A nanobody against a DUF2591 domain-containing protein

The site considered here, on a DUF2591 domain-containing protein from Burkholderiaceae, poses a problem of mixed chemistry. Its helices, strands and loops place hydrophobic side chains among arginines and aspartates, so a binder has to cover nonpolar surface without leaving charges or backbone groups buried and unpaired. All structures and outcomes described here are computed predictions, not measurements.

Target sequence: MRVEFVSGILLDYWVARASGIEFKTAREAALALDGQMAPCIFKTAQGTLRIAREDVISAWRPSSDWTIGGDIIGRERIGIIPAGIDWKAYATGDMDATSYGVDPLIAAMRAFVVSKFGKEVPDENIFIQGL

Starting nanobody: QVQLQESGGGLVQPGGSLRLSCAASGRTDGVLESSWFRQAPGKEREFVATAEVKTGRRFYADSVQGRFTVSRDNAKNTVYLQMNSLKPEDTAVYYCAILIELTGDLWRKYWGQGTQVTVSS

Backbone model:
């Protein structure tokens, strides 16, 4: 699956993976809320992603929520410039990466994922299809 | 806010029974589940049992399956843990926890202070 075409919940999933955040079941995430476990993401029955961190579960939407995605941009020092009507982003991780998006967050999150995994990622149907 | 009060702990002989209670007070609408955890001296806190509010489903750690039963009185916002066939290995401080949906995007876990269960050998 080419990262340049990944968006929405799939992009948000791979951003978590690029951040070293594991995907778990909702049951596992709820059981782990004691402040002693590393953060994890899970998928709700409504098909949305959440992050469990310490004693709180909250939304995980880095590609559409500037509060979440902006923290990643700052932490990873992701560069973003206009590219015609779209946006181009630059990230450095395991490799130097560029990617594009219709808005700055999408471009930045794709570049971040490419910097960790390259231009293609596995098809994670089990994690993305409704449960 | 939310306050949890555990009760029913104590000293019991191996093979005996105890029933723990955990009453929730304060802002108690939106409870998604109630759970029991325990922590023995020198060990990490471990999961014991969970009661889900909407589905009625119950989950247990392997070490207590068939011996412990979790139940919930929704009207009183109280969760119970019936502990049968107790073993010295069940000796621990038992903690109640509840998971509350504060908003659709934000859930928070609250903890009680714990109640001591001692199974003497």
């Amino acid at each position: 699956m080419r990262v340049e075409f990944v968006s929405g919940i799939l992009l948000d999933y791979w951003v978590a993976r690029a951040s070293g955040i594991e995907f778990k079941t909702a049951r596992e995430a709820a059981l782990a809320l004691d402040g002693q476990m590393a953060p994890c993401i899970f998928k709700t029955a409504q098909g949305t992603l959440r992050i469990a961190r310490e004693d709180v579960i909250s939304a995980w939407r880095p590609s559409s929520d500037w509060t979440i995605g902006g923290d990643i941009i700052g932490r990873e020092r992701i560069g973003i410039i206009p590219a015609g009507i779209d946006w181009k982003a630059y990230a450095t991780g395991d490799m130097d990466a560029t990617s594009y998006g219709v808005d700055p967050l999408i471009a930045a999150m794709r570049a971040f994922v490419v910097s960790k995994f390259g231009k293609e990622v596995p098809d994670e149907n089990i994690f993305i299809q409704g449960l | 806010q939310v306050q949890l009060q555990e009760s029913g702990g104590g000293l019991v002989q191996p093979g005996g029974s105890l029933r723990l209670s955990c009453a929730a007070s304060g802002r108690t609408d939106g409870v998604l589940e109630s759970s029991w955890f325990r922590q023995a001296p020198g060990k990490e806190r471990e999961f014991v049992a969970t009661a889900e509010v909407k589905t009625g489903r119950r989950f247990y750690a392997d070490s207590v399956q068939g011996r412990f039963t979790v139940s919930r009185d929704n009207a009183k916002n109280t969760v119970y843990l019936q502990m049968n066939s107790l073993k010295p290995e069940d000796t621990a401080v038992y903690y109640c926890a509840i998971l509350i949906e504060l908003t659709g995007d934000l859930w928070r876990k609250y903890w009680g202070q714990g109640t001591q269960v001692t199974v003497s050998s």

Residues are numbered sequentially along each chain, not by an antibody scheme. In the starting model, the nanobody's CDR3 forms backbone hydrogen bonds with target D55, I57 and A59. CDR1 and CDR2 meet target R27, while the framework rests against target L31 and D34. Each trial alters the best nanobody so far, called the template, and is compared with it.

Trial 1. The substitution is W to E at position 107 in CDR3, where the tryptophan lies against target F42, R50 and I57 and shares a backbone hydrogen bond with I57. Predicted affinity is about the same, and the template stays. The glutamate keeps both interactions with I57 and forms a salt bridge with R50. Elsewhere, binder F37 gains contact with target L31, and binder G104 loses its hydrogen bond to target R50. These gains and losses may cancel.

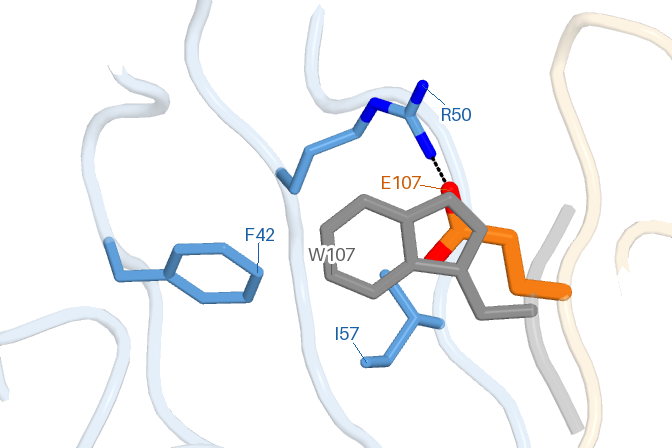
W to E at position 107, with the old side chain gray, the new one orange, and target F42, R50 and I57 blue. The close-ups each come from a single predicted structure, whose polar contacts are dashed; the discussion ignores those that don't recur across predictions.

Trial 2. Three substitutions are combined: F to D at position 59 in CDR2, and G to S at position 104 and D to M at position 105 in CDR3. Binder F59 contacts target R27, and the G104 backbone hydrogen-bonds to target R50. Binder D105 lies against target A59, pairs with its backbone and forms a salt bridge with target R61. The variant is inferior by the score and is set aside. It cannot be placed reliably on the target, so loss of the salt bridge is only one possible cause.

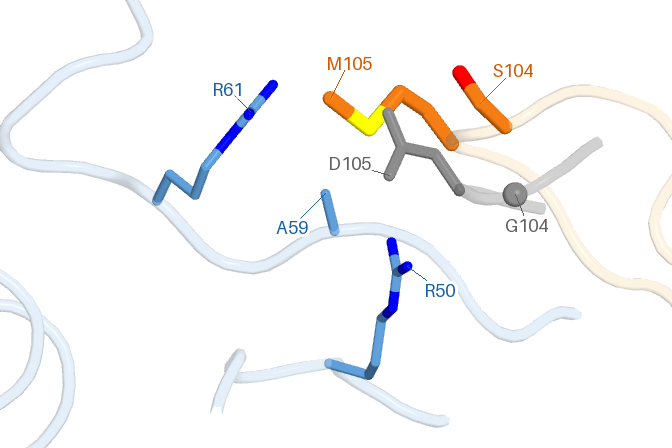
D to M at position 105 and G to S at position 104, with target R50, A59 and R61.

Trial 3. R to N at position 108 replaces a CDR3 arginine that only grazes target D55 and V56. Predicted affinity decreases, and the arginine is retained. The variant has no dependable modelled position, and the arginine's faint contacts do not explain the loss.

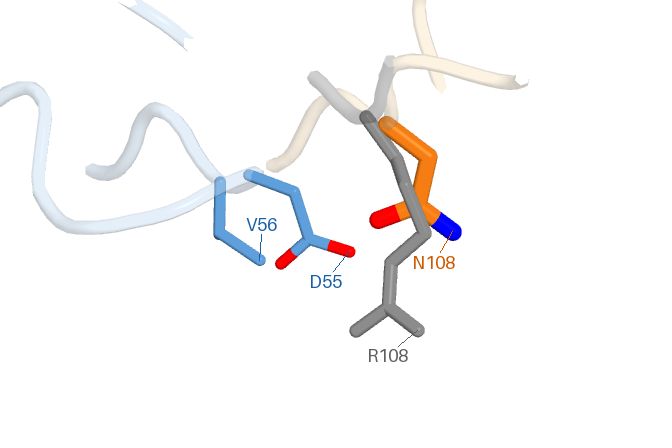
R to N at position 108, laid onto the earlier design's pose, with target D55 and V56.

Trial 4. F to D at position 59 is now made alone, removing the ring that rests on target R27. The variant is level by the score and is not adopted. The aspartate forms a salt bridge with R27, plausibly replacing one useful interaction with another. Binder F37 and F47 gain contacts with target L31 and R27 respectively, while binder W111 leaves target D34. The loss in trial 2 therefore probably involves position 104 or 105.

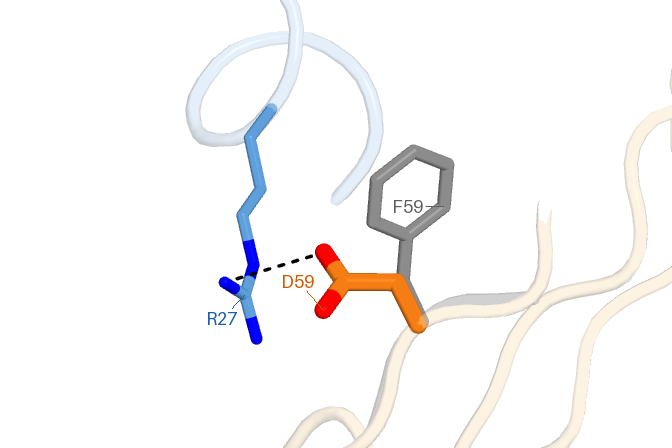
F to D at position 59 beside target R27, with the old binder laid onto the new pose.

Trial 5. F to I at position 59 exchanges the same ring beside target R27 for a branched aliphatic group. Predicted affinity holds steady, as does the template. The isoleucine hardly reaches R27, suggesting that close packing here is dispensable.

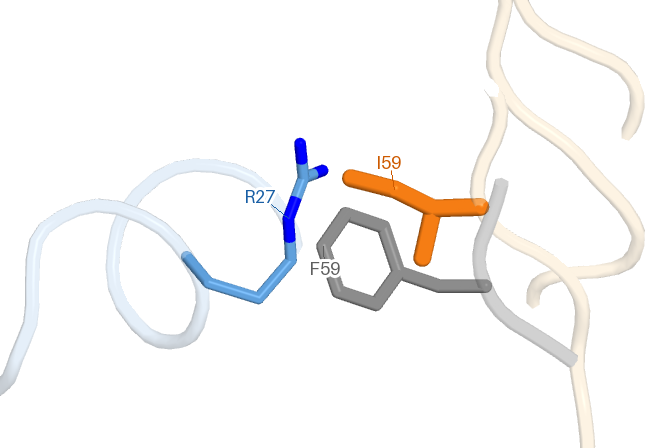
F to I at position 59, with target R27.

Trial 6. F to Y at position 59 adds a hydroxyl to the ring that contacts target R27. The modelled interface neither improves nor deteriorates, so phenylalanine stays. Tyrosine also rests on R27, and its hydroxyl apparently adds little.

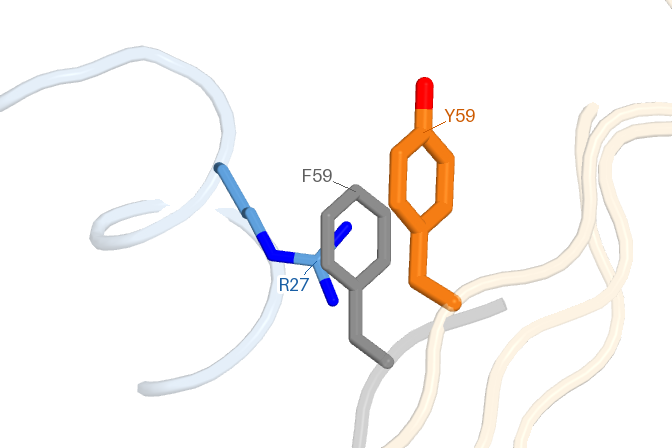
F to Y at position 59, with target R27.

Trial 7. G to R at position 104 changes the CDR3 residue whose backbone hydrogen-bonds to target R50. Predicted affinity increases, and the variant becomes the template. The backbone bond persists and the arginine finds no new partner, so the contacts leave the gain unexplained. Replacing a flexible glycine may restrain the loop.

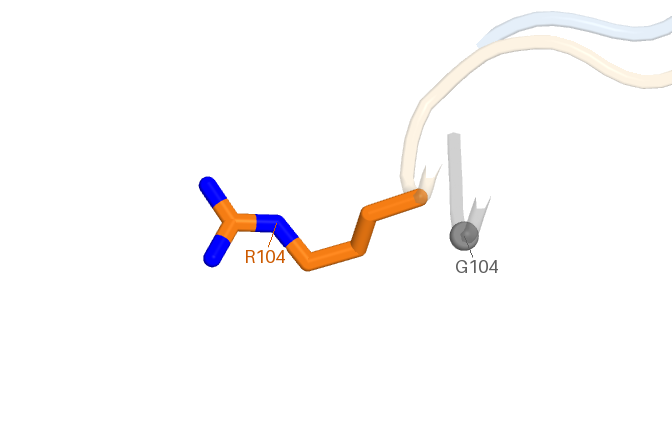
G to R at position 104, with no target residue near enough to draw.

Trial 8. The substitution is K to W at position 109 in CDR3. The lysine hydrogen-bonds to the backbone of target A30, lies along target L33 and pairs backbones with target D55. The modelled interface deteriorates sharply, and the template is kept. No reliable arrangement of the complex emerges. In this template, the bulky indole may fit poorly where the slender lysine reaches toward the helix.

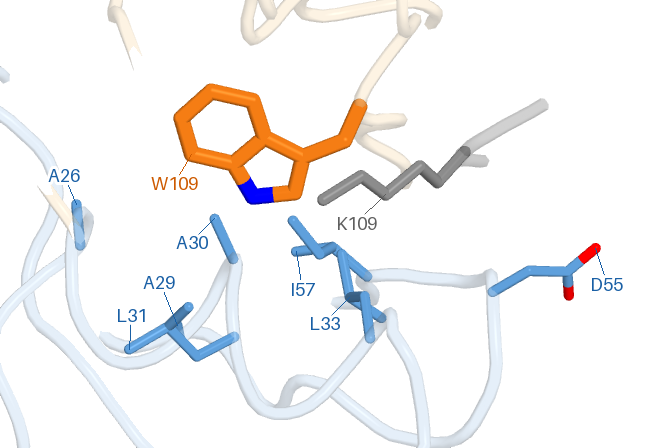
K to W at position 109, with target residues including A30, L33, D55 and I57.

Trial 9. R to Q at position 57 in CDR2 and L to I at position 106 in CDR3 accompany K to W at position 109. Binder R57 has no persistent target contact, L106 rests on target V56, and K109 engages target A30, L33 and D55. Far inferior by the score, the variant is dropped. Its placement is again uncertain. Trial 8 suggests that the tryptophan could account for the loss, which the other substitutions fail to repair.

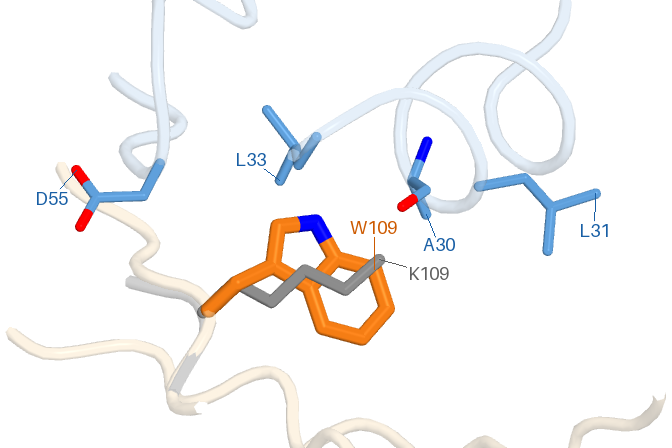
K to W at position 109, laid onto the earlier design's pose, with target A30, L31, L33 and D55.

Trial 10. D to S at position 29 removes a CDR1 charge that makes no lasting contact with the target. Predicted affinity is essentially unchanged, and the template stands. Serine also lacks a partner, which probably explains the indifference.

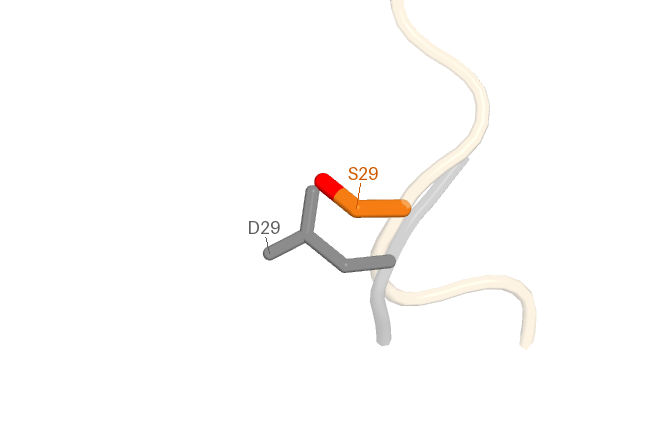
D to S at position 29, with no target residue near enough to draw.

Trial 11. This trial combines F to V at position 59, D to P at position 105 and K to L at position 109. Binder F59 meets target R27, D105 meets target A59 and R61, and K109 meets target A30, L33 and D55. Predicted affinity decreases greatly, and nothing is carried forward. The complex is too uncertain for contacts to be assigned. Proline lacks both a backbone NH and the aspartate's charge, and leucine cannot make the lysine's side-chain hydrogen bond. Either could contribute, but neither is isolated.

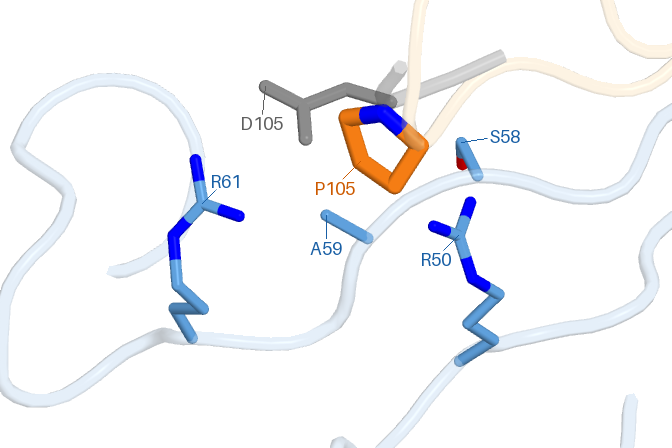
D to P at position 105, laid onto the earlier design's pose, with target R50, S58, A59 and R61.

Trial 12. V to I at position 31 and E to L at position 33, both in CDR1, join L to I at position 106. Binder V31 has no stable contact, and L106 lies against target V56. Binder E33, initially salt-bridged to target R27, only brushes target A30 in this template. The modelled interface improves, and all three substitutions enter the template. Neither new CDR1 residue holds a contact, and I106 lightly touches target R50, V56 and I57. However, binder D105 gains a backbone hydrogen bond to target R50, and binder W111 gains a hydrogen bond to target D55. The benefit may thus come from a reseating of the binder, though no single substitution can be credited.

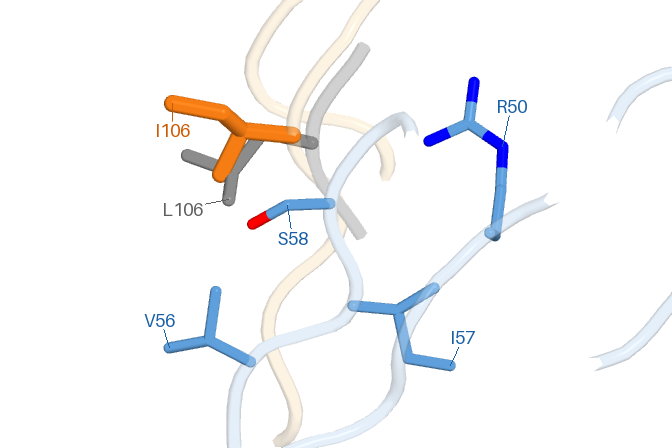
L to I at position 106, with target R50, V56, I57 and S58.

Trial 13. The substitutions are L to S at position 33, T to S at position 55 in CDR2, and R to P at position 104. Of the old binder residues, only R104 consistently engages the target, through its backbone bond to target R50. The score does not clearly separate variant from template, so the template remains. The serines make no steady contact, and proline preserves the bond. This hints that the gain in trial 7 owes more to loop shape than to charge.

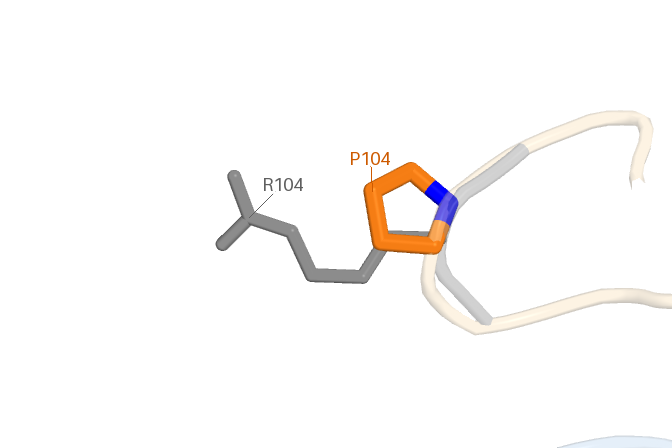
R to P at position 104, with no target residue near enough to draw.

Trial 14. K to W at position 109 is made in the current template, where the lysine lies against target D55 and pairs with its backbone. Predicted affinity increases greatly, and this variant becomes the template. Tryptophan keeps both D55 interactions and also covers target L33, a nonpolar partner suited to its broad ring. The only sequence differences from trial 8 are the substitutions of trial 12. They may have made room for the indole, and the lysine here no longer has a bond to target A30 to lose.

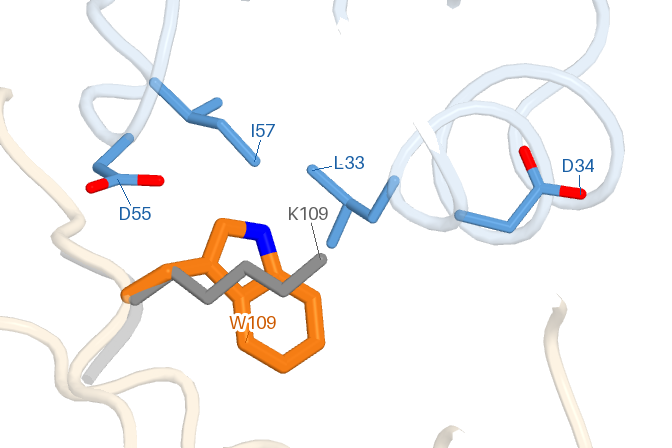
K to W at position 109, with target L33, D34, D55 and I57.

Trial 15. D to S at position 29 is applied to this template, in which the aspartate still has no regular target partner. Predicted affinity stays about level, and the substitution is not kept. Serine likewise holds no contact. Binder framework residue R45 loses its contact with target D34, apparently at little cost.

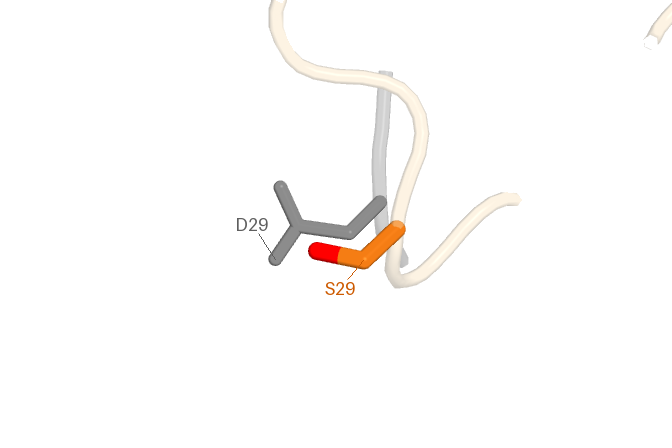
D to S at position 29, with no target residue close enough to show.

Trial 16. W to Y at position 109 changes the ring that lies against target L33 and D55. The variant is inferior by the score, so tryptophan stays. Tyrosine retains both contacts and the backbone bond to D55. With the partners unchanged, the likely difference is that its smaller ring covers less surface.

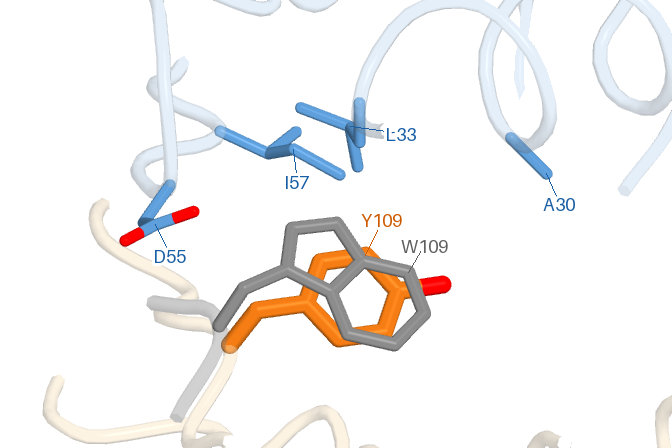
W to Y at position 109, with target A30, L33, D55 and I57.

The best design is that of trial 14, which is far superior to the start by the score and has a confidently predicted interface. It carries V to I at position 31, E to L at position 33, G to R at position 104, L to I at position 106 and K to W at position 109.

Final sequence: QVQLQESGGGLVQPGGSLRLSCAASGRTDGILLSSWFRQAPGKEREFVATAEVKTGRRFYADSVQGRFTVSRDNAKNTVYLQMNSLKPEDTAVYYCAILIELTRDIWRWYWGQGTQVTVSS

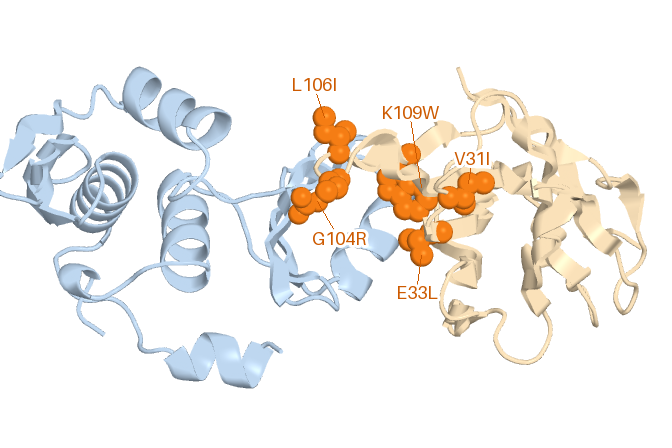
The whole final complex, with the target pale blue, the binder pale orange and the side chains that differ from the start as orange spheres.

Against this target, the predictions favor a CDR3 whose backbone at positions 105, 107 and 109 pairs with target A59, I57 and D55. Aspartate at 105 supplies a salt bridge to target R61, despite the like charge of target D65 nearby. Tryptophan at 107 covers target F42, R50 and I57, although glutamate does comparably. At 104, where the contact is through the backbone, arginine is preferred to glycine and proline appears tolerated. At 109, tryptophan is preferred to lysine and tyrosine, but its advantage appears only in the binder carrying I31, L33 and I106. Around this loop, the binder's hydrophobic F37 and W111 cover target L33, F47 covers target L31, and L99 covers target I57.

Binder position 59 accepts aromatic, aliphatic or acidic side chains, and position 29 accepts aspartate or serine. The predictions disfavor asparagine at 108, the tested combinations that replace D105 with methionine or proline, and tryptophan at 109 without its supporting substitutions. A large side chain that lowers predicted affinity in one template can therefore be worth testing again once other positions have changed.